User: The target is a GCN5-related N-acetyltransferase from Melissococcus plutonius.

Target sequence: MNYYTKQLKELTSEQFYRIAQLRISVFVVEQNCPYQEIDTLDEIAWHIWLEDEKDNIVGYTRVINYEDYASFGRVLIAPTYRNSGLGKSLVAHTISFINEKYPNQPIVISGQAYLKMFYESFGFQAISDRYLEDNIPHIKMRKVFSSDK

Starting minibinder sequence: GIEDMNFQKYDTLEDILQYLVLMMFNGDSREQFEAFLRSQGDYDPDRIQELIDEARYHADRFYQ

Predicted structure:
Amino acid sequence: MNYYTKQLKELTSEQFYRIAQLRISVFVVEQNCPYQEIDTLDEIAWHIWLEDEKDNIVGYTRVINYEDYASFGRVLIAPTYRNSGLGKSLVAHTISFINEKYPNQPIVISGQAYLKMFYESFGFQAISDRYLEDNIPHIKMRKVFSSDK
Amino acid sequence: GIEDMNFQKYDTLEDILQYLVLMMFNGDSREQFEAFLRSQGDYDPDRIQELIDEARYHADRFYQ
């Protein structure tokens, strides 16, 4: 399995088409949640994705830098690859990319409340109480840049 | 030791489900999910399946 990291200008039209198809299939169709899933943040984001040996996209995240902190979202694993430990690897890779690209920046995410312990295992800490976003409980979480040097 | 599944006991269903979600992202097996749940309470097989299904529902939703 291979990781790729590109900004919008670096993607071929086919690469972006496959990314968008997968994101819409998960976040709009599977989750039955109609909304503008492709948004203006895609223009400034890093698109990180994972391919299997047949060049199928099996995992994806989106990284945004906000100057004072970095964030990631749109975290997905293709349905046929769920329960294989790839979710842990995908998030670890995304954090490693952010730490290399934007050293000394904390990472702030808005995660579903049921993922709290998962993100805590990477060193995130809750920085808000629970709140509802589209009737789904969320918690804002922050990971400091951990450089001991 | 090995096979020593010394799980923390959680007071709420939400924390139990959060831990199952963590185990799913770690790639743990069905047997490990069952061992965890048996450490948390006297669940019959149908209840164990319900809790695994609910945790799976949350684990499959990566929306951030």
């Amino acid at each position: 399995m291979n990781y790729y990291t590109k900004q919008l200008k670096e993607l071929t039209s086919e690469q972006f088409y496959r990314i968008a198809q997968l994101r819409i299939s998960v976040f709009v169709v599977e989750q039955n949640c109609p909304y503008q899933e492709i948004d203006t943040l895609d223009e400034i984001a890093w698109h990180i994705w994972l391919e299997d040996e047949k060049d199928n996209i099996v995992g994806y995240t989106r990284v945004i830098n906000y100057e004072d902190y970095a964030s990631f979202g749109r975290v997905l694993i293709a349905p046929t690859y769920r329960n294989s430990g790839l979710g842990k690897s995908l998030v670890a890779h995304t954090i490693s990319f952010i730490n290399e690209k934007y050293p000394n920046q904390p990472i702030v995410i808005s995660g579903q409340a049921y993922l709290k312990m998962f993100y805590e295992s990477f060193g995130f800490q809750a920085i808000s109480d629970r709140y509802l976003e589209d009737n789904i409980p969320h918690i804002k979480m922050r990971k400091v840049f951990s450089s001991d040097k | 030791g090995i096979e020593d599944m010394n799980f923390q006991k959680y007071d709420t269903l939400e924390d139990i489900l959060q831990y199952l979600v963590l185990m799913m992202f770690n790639g743990d097996s069905r047997e490990q999910f069952e061992a965890f749940l048996r450490s948390q309470g006297d669940y019959d097989p149908d209840r164990i399946q319900e809790l695994i299904d609910e945790a799976r529902y949350h684990a499959d939703r990566f929306y951030q």

Model: All structures and binding outcomes discussed here come from computation, not measurement.

User: What does F62G do in the binder's C-terminal loop?

Model: F62G is expected to enhance affinity. F62 rests against the target's V75, L76 and I77, whereas glycine only grazes Q112 and L115. Elsewhere, binder V21 gains contact with target L115, and binder F25 and Y63 form backbone hydrogen bonds to target K88 and Q31, respectively. Removing the ring may let the binder settle more closely. This mutant becomes the current lead.

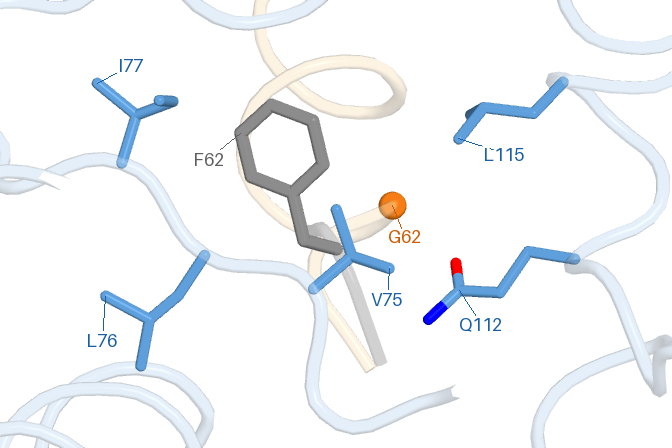
F62G near target V75, L76 and I77, with the old side chain gray, the new residue orange and target residues blue. Each close-up shows one of several predicted models, with close polar atoms joined by dashes; the text counts only contacts that most of the models share.

User: And Q64N, at the tip of that loop?

Model: Predicted affinity is about the same. Asparagine retains the backbone hydrogen bond with target V75, adds another with R74 and touches F27, yet these additions bring no evident benefit. The current lead keeps Q64.

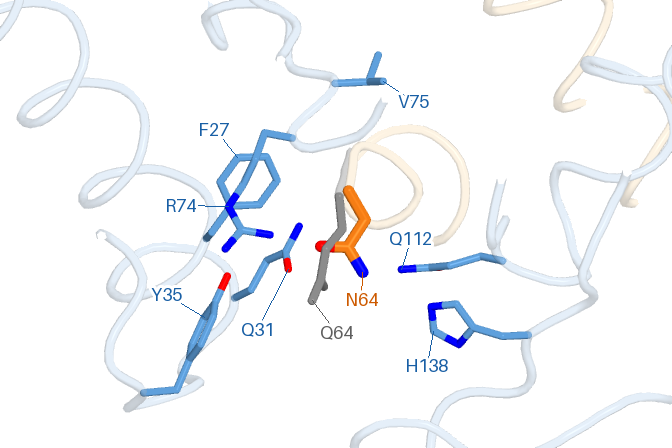
Q64N among target residues including F27, R74 and V75.

User: How does E54Q in the third helix fare?

Model: It is level with the current lead by the score and is not adopted. E54 only brushes target Y114 and glutamine has no consistent partner, so this charge seems to matter little.

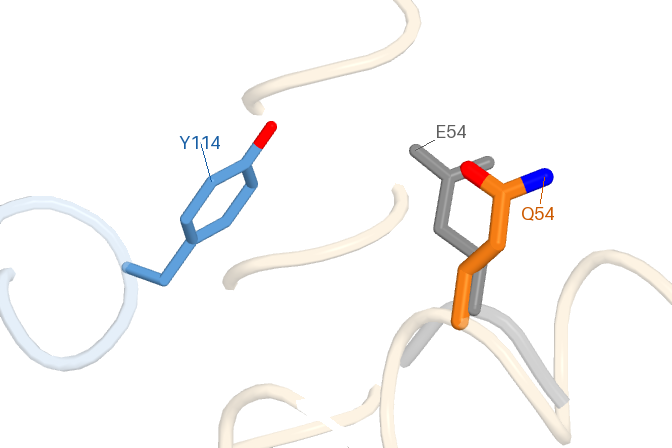
E54Q beside target Y114.

User: What about L17Y in the first helix together with Y63P?

Model: This mutant is expected to be a far weaker binder and is discarded. In the current lead, L17 lies against target Y114, while Y63 contacts target V75, L76, I77 and R82 and makes a backbone hydrogen bond to Q31. The mutant cannot be placed reliably on the target. Tyrosine might crowd the helix face, or proline might distort the loop.

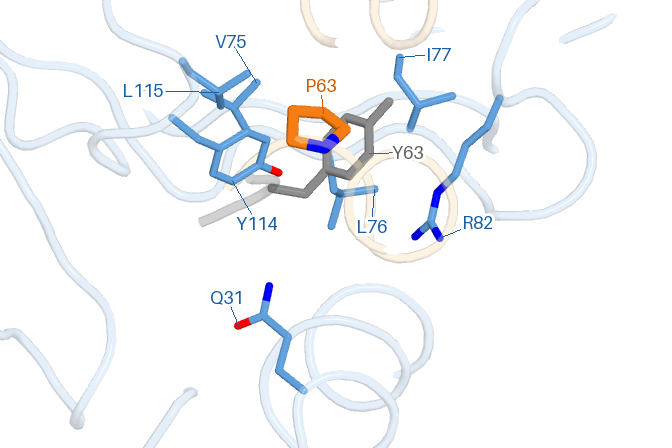
The Y63P site with target Q31, V75, L76, I77 and R82.

User: What happens with Y10A, in the loop before the first helix?

Model: Y10A is expected to reduce affinity, so tyrosine stays. Its ring leans on target M117, and alanine makes no lasting contact, probably because it is too short to reach that hydrophobic side chain.

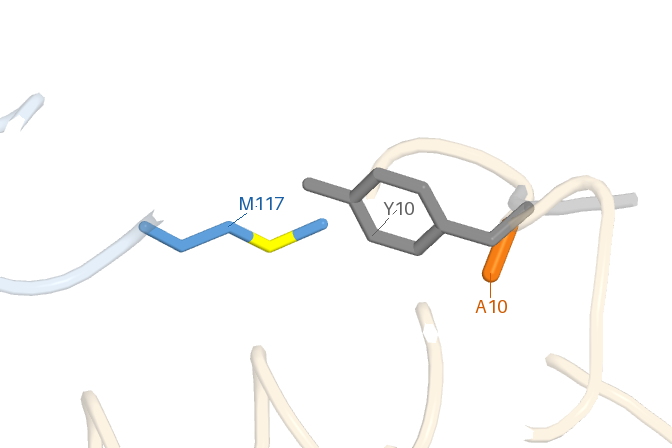
Y10A next to target M117.

User: And Y19L with L22F, both in the first helix?

Model: The pair is far inferior by the score and is dropped. L19 still meets target M117, as tyrosine does, and F22 keeps leucine's contact with target F118 while adding S121. However, binder V21 loses target L115. The reshaped helix face may sit less well, though neither substitution can be blamed alone.

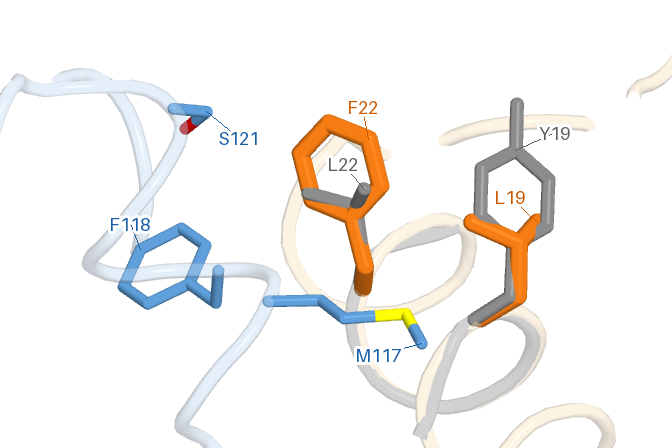
L22F and Y19L facing target M117, F118 and S121.

User: How about Y19K with R56H in the third helix?

Model: This mutant is predicted to bind more weakly, so the current lead stands. Histidine preserves arginine's hydrogen bond to target N83, but lysine hardly reaches target M117, where Y19 rests. A charged chain is plausibly a poorer partner for methionine than an aromatic ring, although R56H may also contribute.

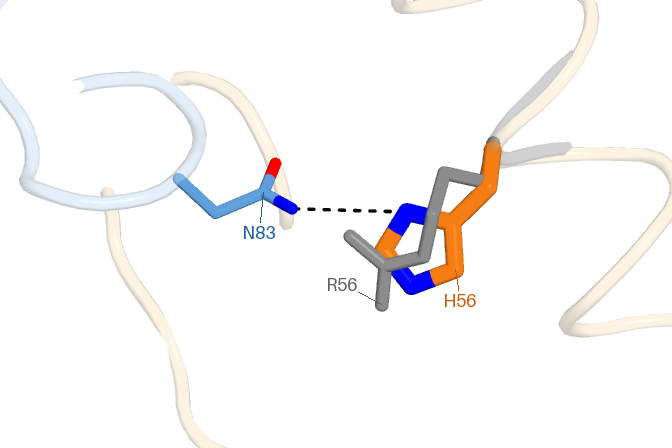
R56H beside target N83.

User: What does F25V do, near the end of the first helix?

Model: A weaker binder is expected, and F25 is retained. Phenylalanine contacts target L115 and F118 and shares a backbone hydrogen bond with K88; valine keeps only F118. Farther away, binder R61 and Y63 lose backbone hydrogen bonds to target Q112 and Q31, although binder D60 and R61 gain other contacts. The large ring appears to fill a hydrophobic patch that valine cannot span.

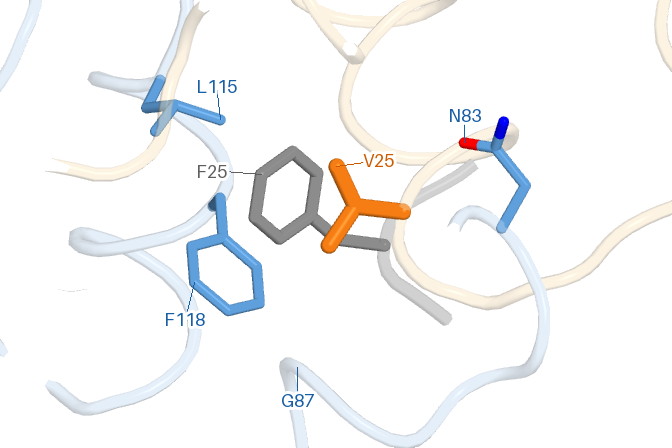
F25V with target G87, L115 and F118.

User: And R56Q combined with Y63L?

Model: The combination is predicted to bind more tightly and becomes the current lead. Glutamine maintains the hydrogen bond to target N83. L63 gives up tyrosine's contacts with target Q31, L76, I77 and R82, nestling against V75, G111 and Y119 and pairing its backbone with R74 and V75. Binder Q64 loses its bond to V75, while binder M24, D60 and R61 gain contacts with target N83, R82 and Q31. Leucine may seat the loop better, but its effect is not separated from that of R56Q.

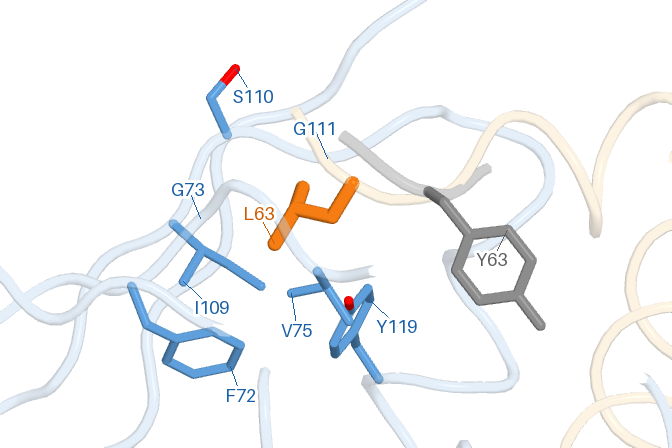
Y63L among target residues including V75, G111 and Y119.

User: What comes of G62T with L63N?

Model: These substitutions are expected to reduce affinity and are not kept. Threonine exchanges glycine's backbone hydrogen bond to target Q112 for a bond to the V75 backbone. N63 touches target F27 but lacks leucine's packing and backbone pairing, and binder V21 loses target L115. A polar side chain may suit leucine's site poorly, and threonine may restrict the loop.

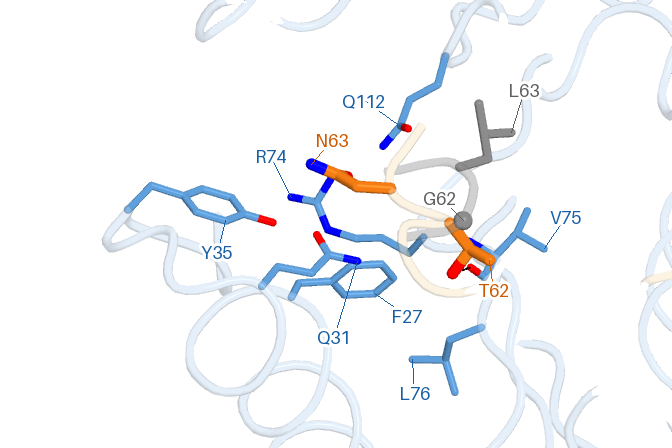
L63N and G62T near target F27, R74, V75 and Q112.

User: What about G27L, just after the first helix?

Model: G27L is predicted to bind far more weakly, so glycine stays. It only skims target N83, S84 and G85, yet with leucine no dependable binding arrangement emerges. The loop may need glycine's backbone freedom or lack room for a side chain.

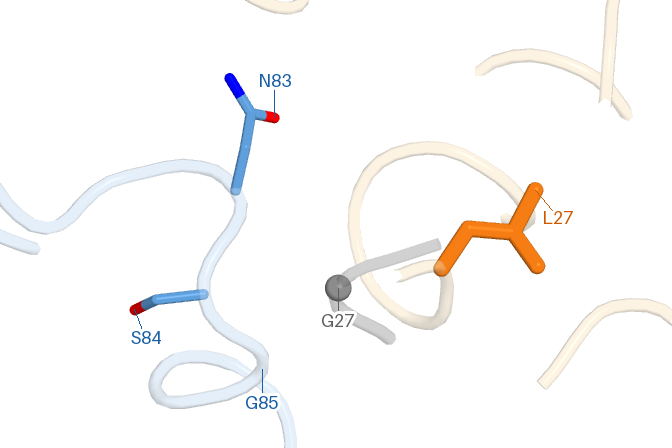
The G27L site by target N83, S84 and G85.

User: How do E14D and R61K do together?

Model: Expected affinity is essentially unchanged, and neither is adopted. Aspartate keeps the salt bridge to target R130 and hydrogen-bonds to Y114 instead of lying against it. Lysine retains arginine's contacts with target Q31 and adds Q112 and I136, while binder Q18 loses its bond to target A113. With both charges conserved, the small changes may cancel.

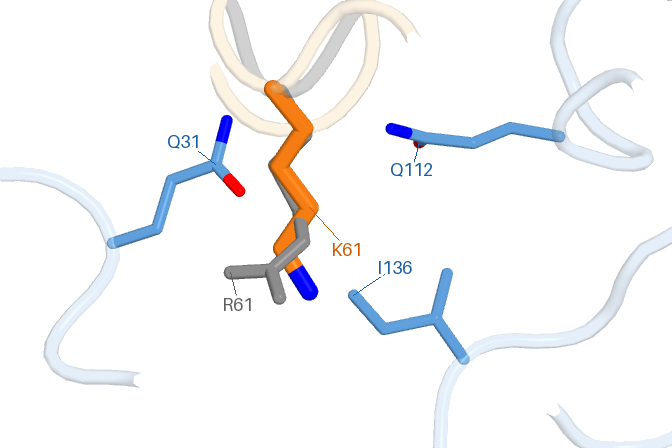
R61K with target Q31, Q112 and I136.

User: And G62F with L63I?

Model: By the score, this mutant is inferior, and it is set aside. F62 reaches target F27 and L115 but lacks glycine's backbone bond to Q112. Isoleucine still touches target V75, without leucine's backbone pairing or its contacts with G111 and Y119. Binder F25 also loses its bond to target K88. Bulk at 62, branching near the backbone at 63, or both may unseat the loop.

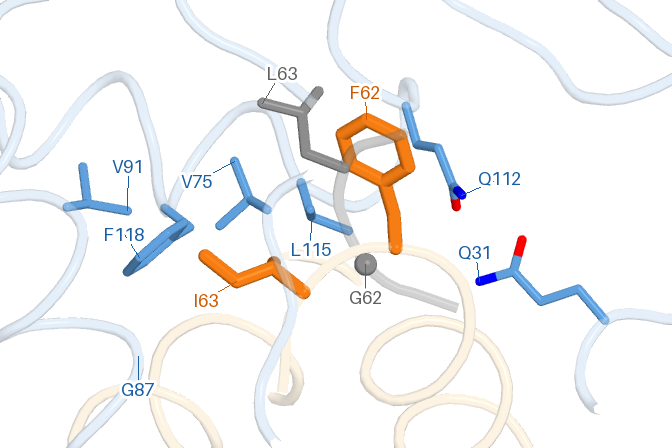
L63I and G62F near target V75, Q112 and L115, with the old binder overlaid on the new pose.

User: What of Y19L with H58V in the third helix?

Model: A large reduction in affinity is expected, so the current lead is unchanged. Positions 19 and 58 still touch target M117 and Y114, respectively, but binder Q18, V21 and M24 lose interactions with target A113, L115 and N83. Replacing flat rings with branched side chains may disturb how the helices sit.

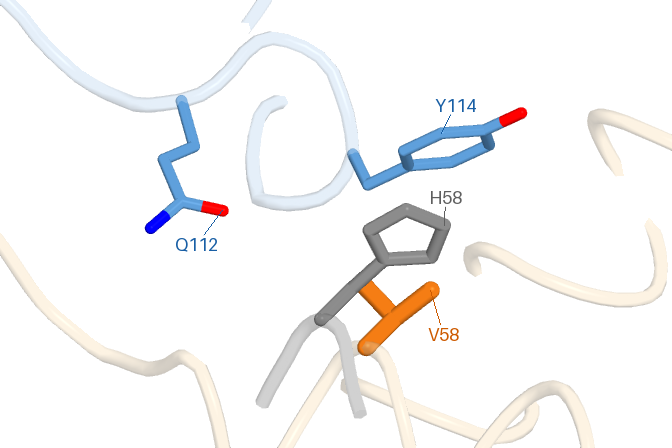
H58V beside target Q112 and Y114.

User: What about R61Y with Q64N?

Model: This mutant is expected to be a stronger binder and becomes the current lead. Position 61 moves from target Q31 to E30, while position 64 leaves target Y35 and R74 to lie against F27 and hydrogen-bond to Q31. Binder N26 gains a hydrogen bond to target K88 as binder F25 loses its own, and binder D60 no longer sits near the like-charged target E30, possibly easing repulsion. Q64N alone is neutral in an earlier background, so the benefit could come from tyrosine or the new context.

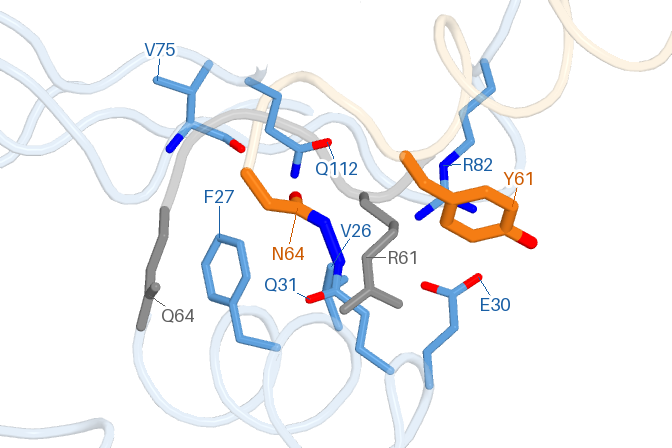
Q64N and R61Y near target F27, E30 and Q31.

User: How does G27L fare alongside H58Y?

Model: It is predicted to bind far more weakly, and neither substitution is kept. In the current lead, H58 rests on target Y114 and G27 has no stable partner; the mutant's placement is too uncertain to assign contacts. G27L alone behaves similarly, so this says little about H58Y.

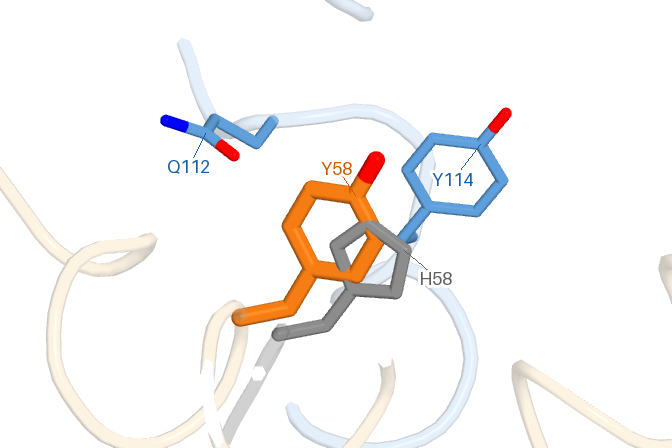
The H58Y site with target Q112 and Y114.

User: And D15E in the first helix with I48R in the third?

Model: The mutant roughly ties the current lead by the score and is not carried forward. Either acid at 15 contacts target M117, and neither residue at 48 consistently meets the target. A new backbone bond between binder N64 and target V75 makes no apparent difference.

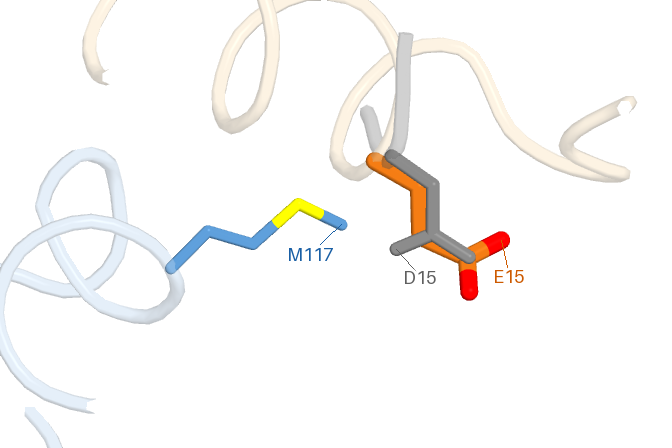
D15E next to target M117.

User: What happens with N26W in the first helix and D60Q in the third?

Model: A far weaker binder is expected, so both are rejected. Tryptophan replaces the hydrogen bond to target K88 with packing against K88, F118 and S121. Q60 stays on target R82, adding a backbone bond there and contact with E30. The binder shifts, and despite gains at Y61 and L63, its E14, Q56 and N64 lose interactions with target Y114, N83 and F27. The added bulk may push it out of register.

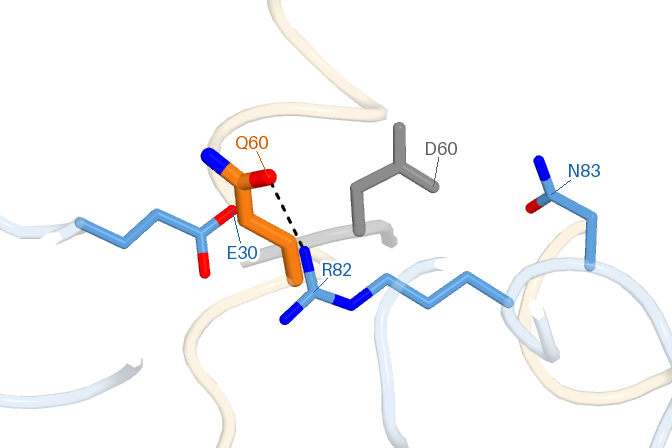
D60Q with target E30, R82 and N83.

User: And Q56R with G62F?

Model: This pair is expected to reduce affinity and is not retained. Arginine touches target N83 without glutamine's hydrogen bond. Where glycine only grazes target Q112 and L115, phenylalanine presses against V75, I77 and L115. Meanwhile, binder V21 and L63 lose target L115, and L63 also loses F118. The ring may displace useful neighbors, though Q56R could share the cost.

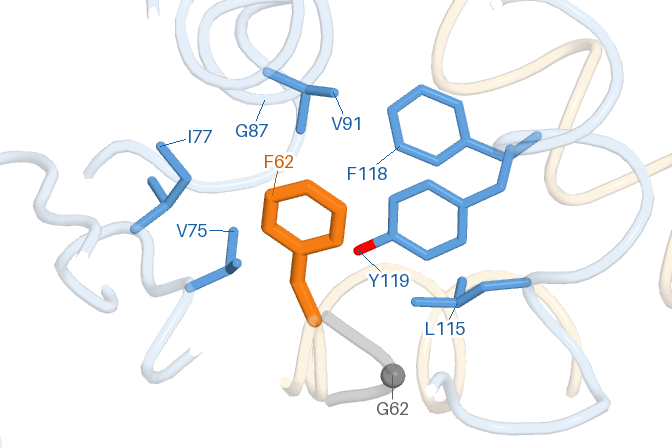
G62F among target V75, I77, L115 and F118.

User: Which design is best overall?

Model: The current lead, carrying R56Q, R61Y, F62G, Y63L and Q64N, is predicted to bind far more tightly than the starting design, with a confidently modelled interface.

Its sequence is: GIEDMNFQKYDTLEDILQYLVLMMFNGDSREQFEAFLRSQGDYDPDRIQELIDEAQYHADYGLN

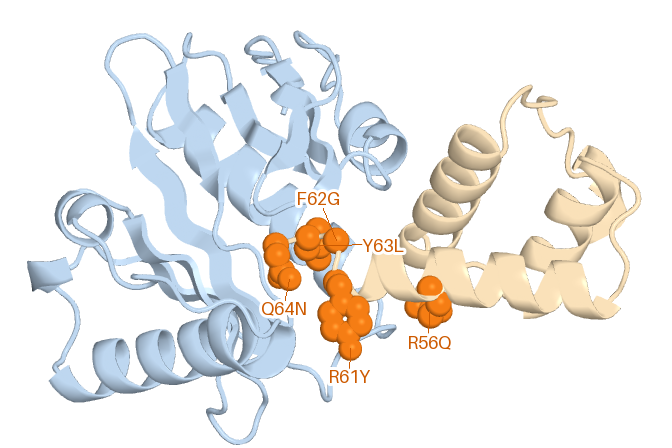
The final complex, with the target pale blue, the binder pale orange and side chains that differ from the start as orange spheres.

User: What does this target want from a binder?

Model: The predictions favor a largely hydrophobic face over target Y114, L115, M117 and F118, supplied by binder Y10, L17, Y19, V21, L22, F25 and H58. Single substitutions support large aromatic side chains at 10 and 25; the case for rings at 19 and 58 rests on paired changes. Around this face, binder E14 offers an acid to target R130, and the amides of binder Q18, N26 and Q56 hydrogen-bond to target A113, K88 and N83.

At the binder's C-terminal end, the favored combination is tyrosine at 61 beside target E30, glycine at 62, leucine at 63 against target V75, L115 and F118, and asparagine at 64 by target F27 and Q31. The predictions argue against bulk at binder positions 27 and 62 and, less certainly, against larger rings at 22 and 26 or proline, asparagine or isoleucine at 63. They favor a well-seated interface over extra local contacts that cost interactions elsewhere.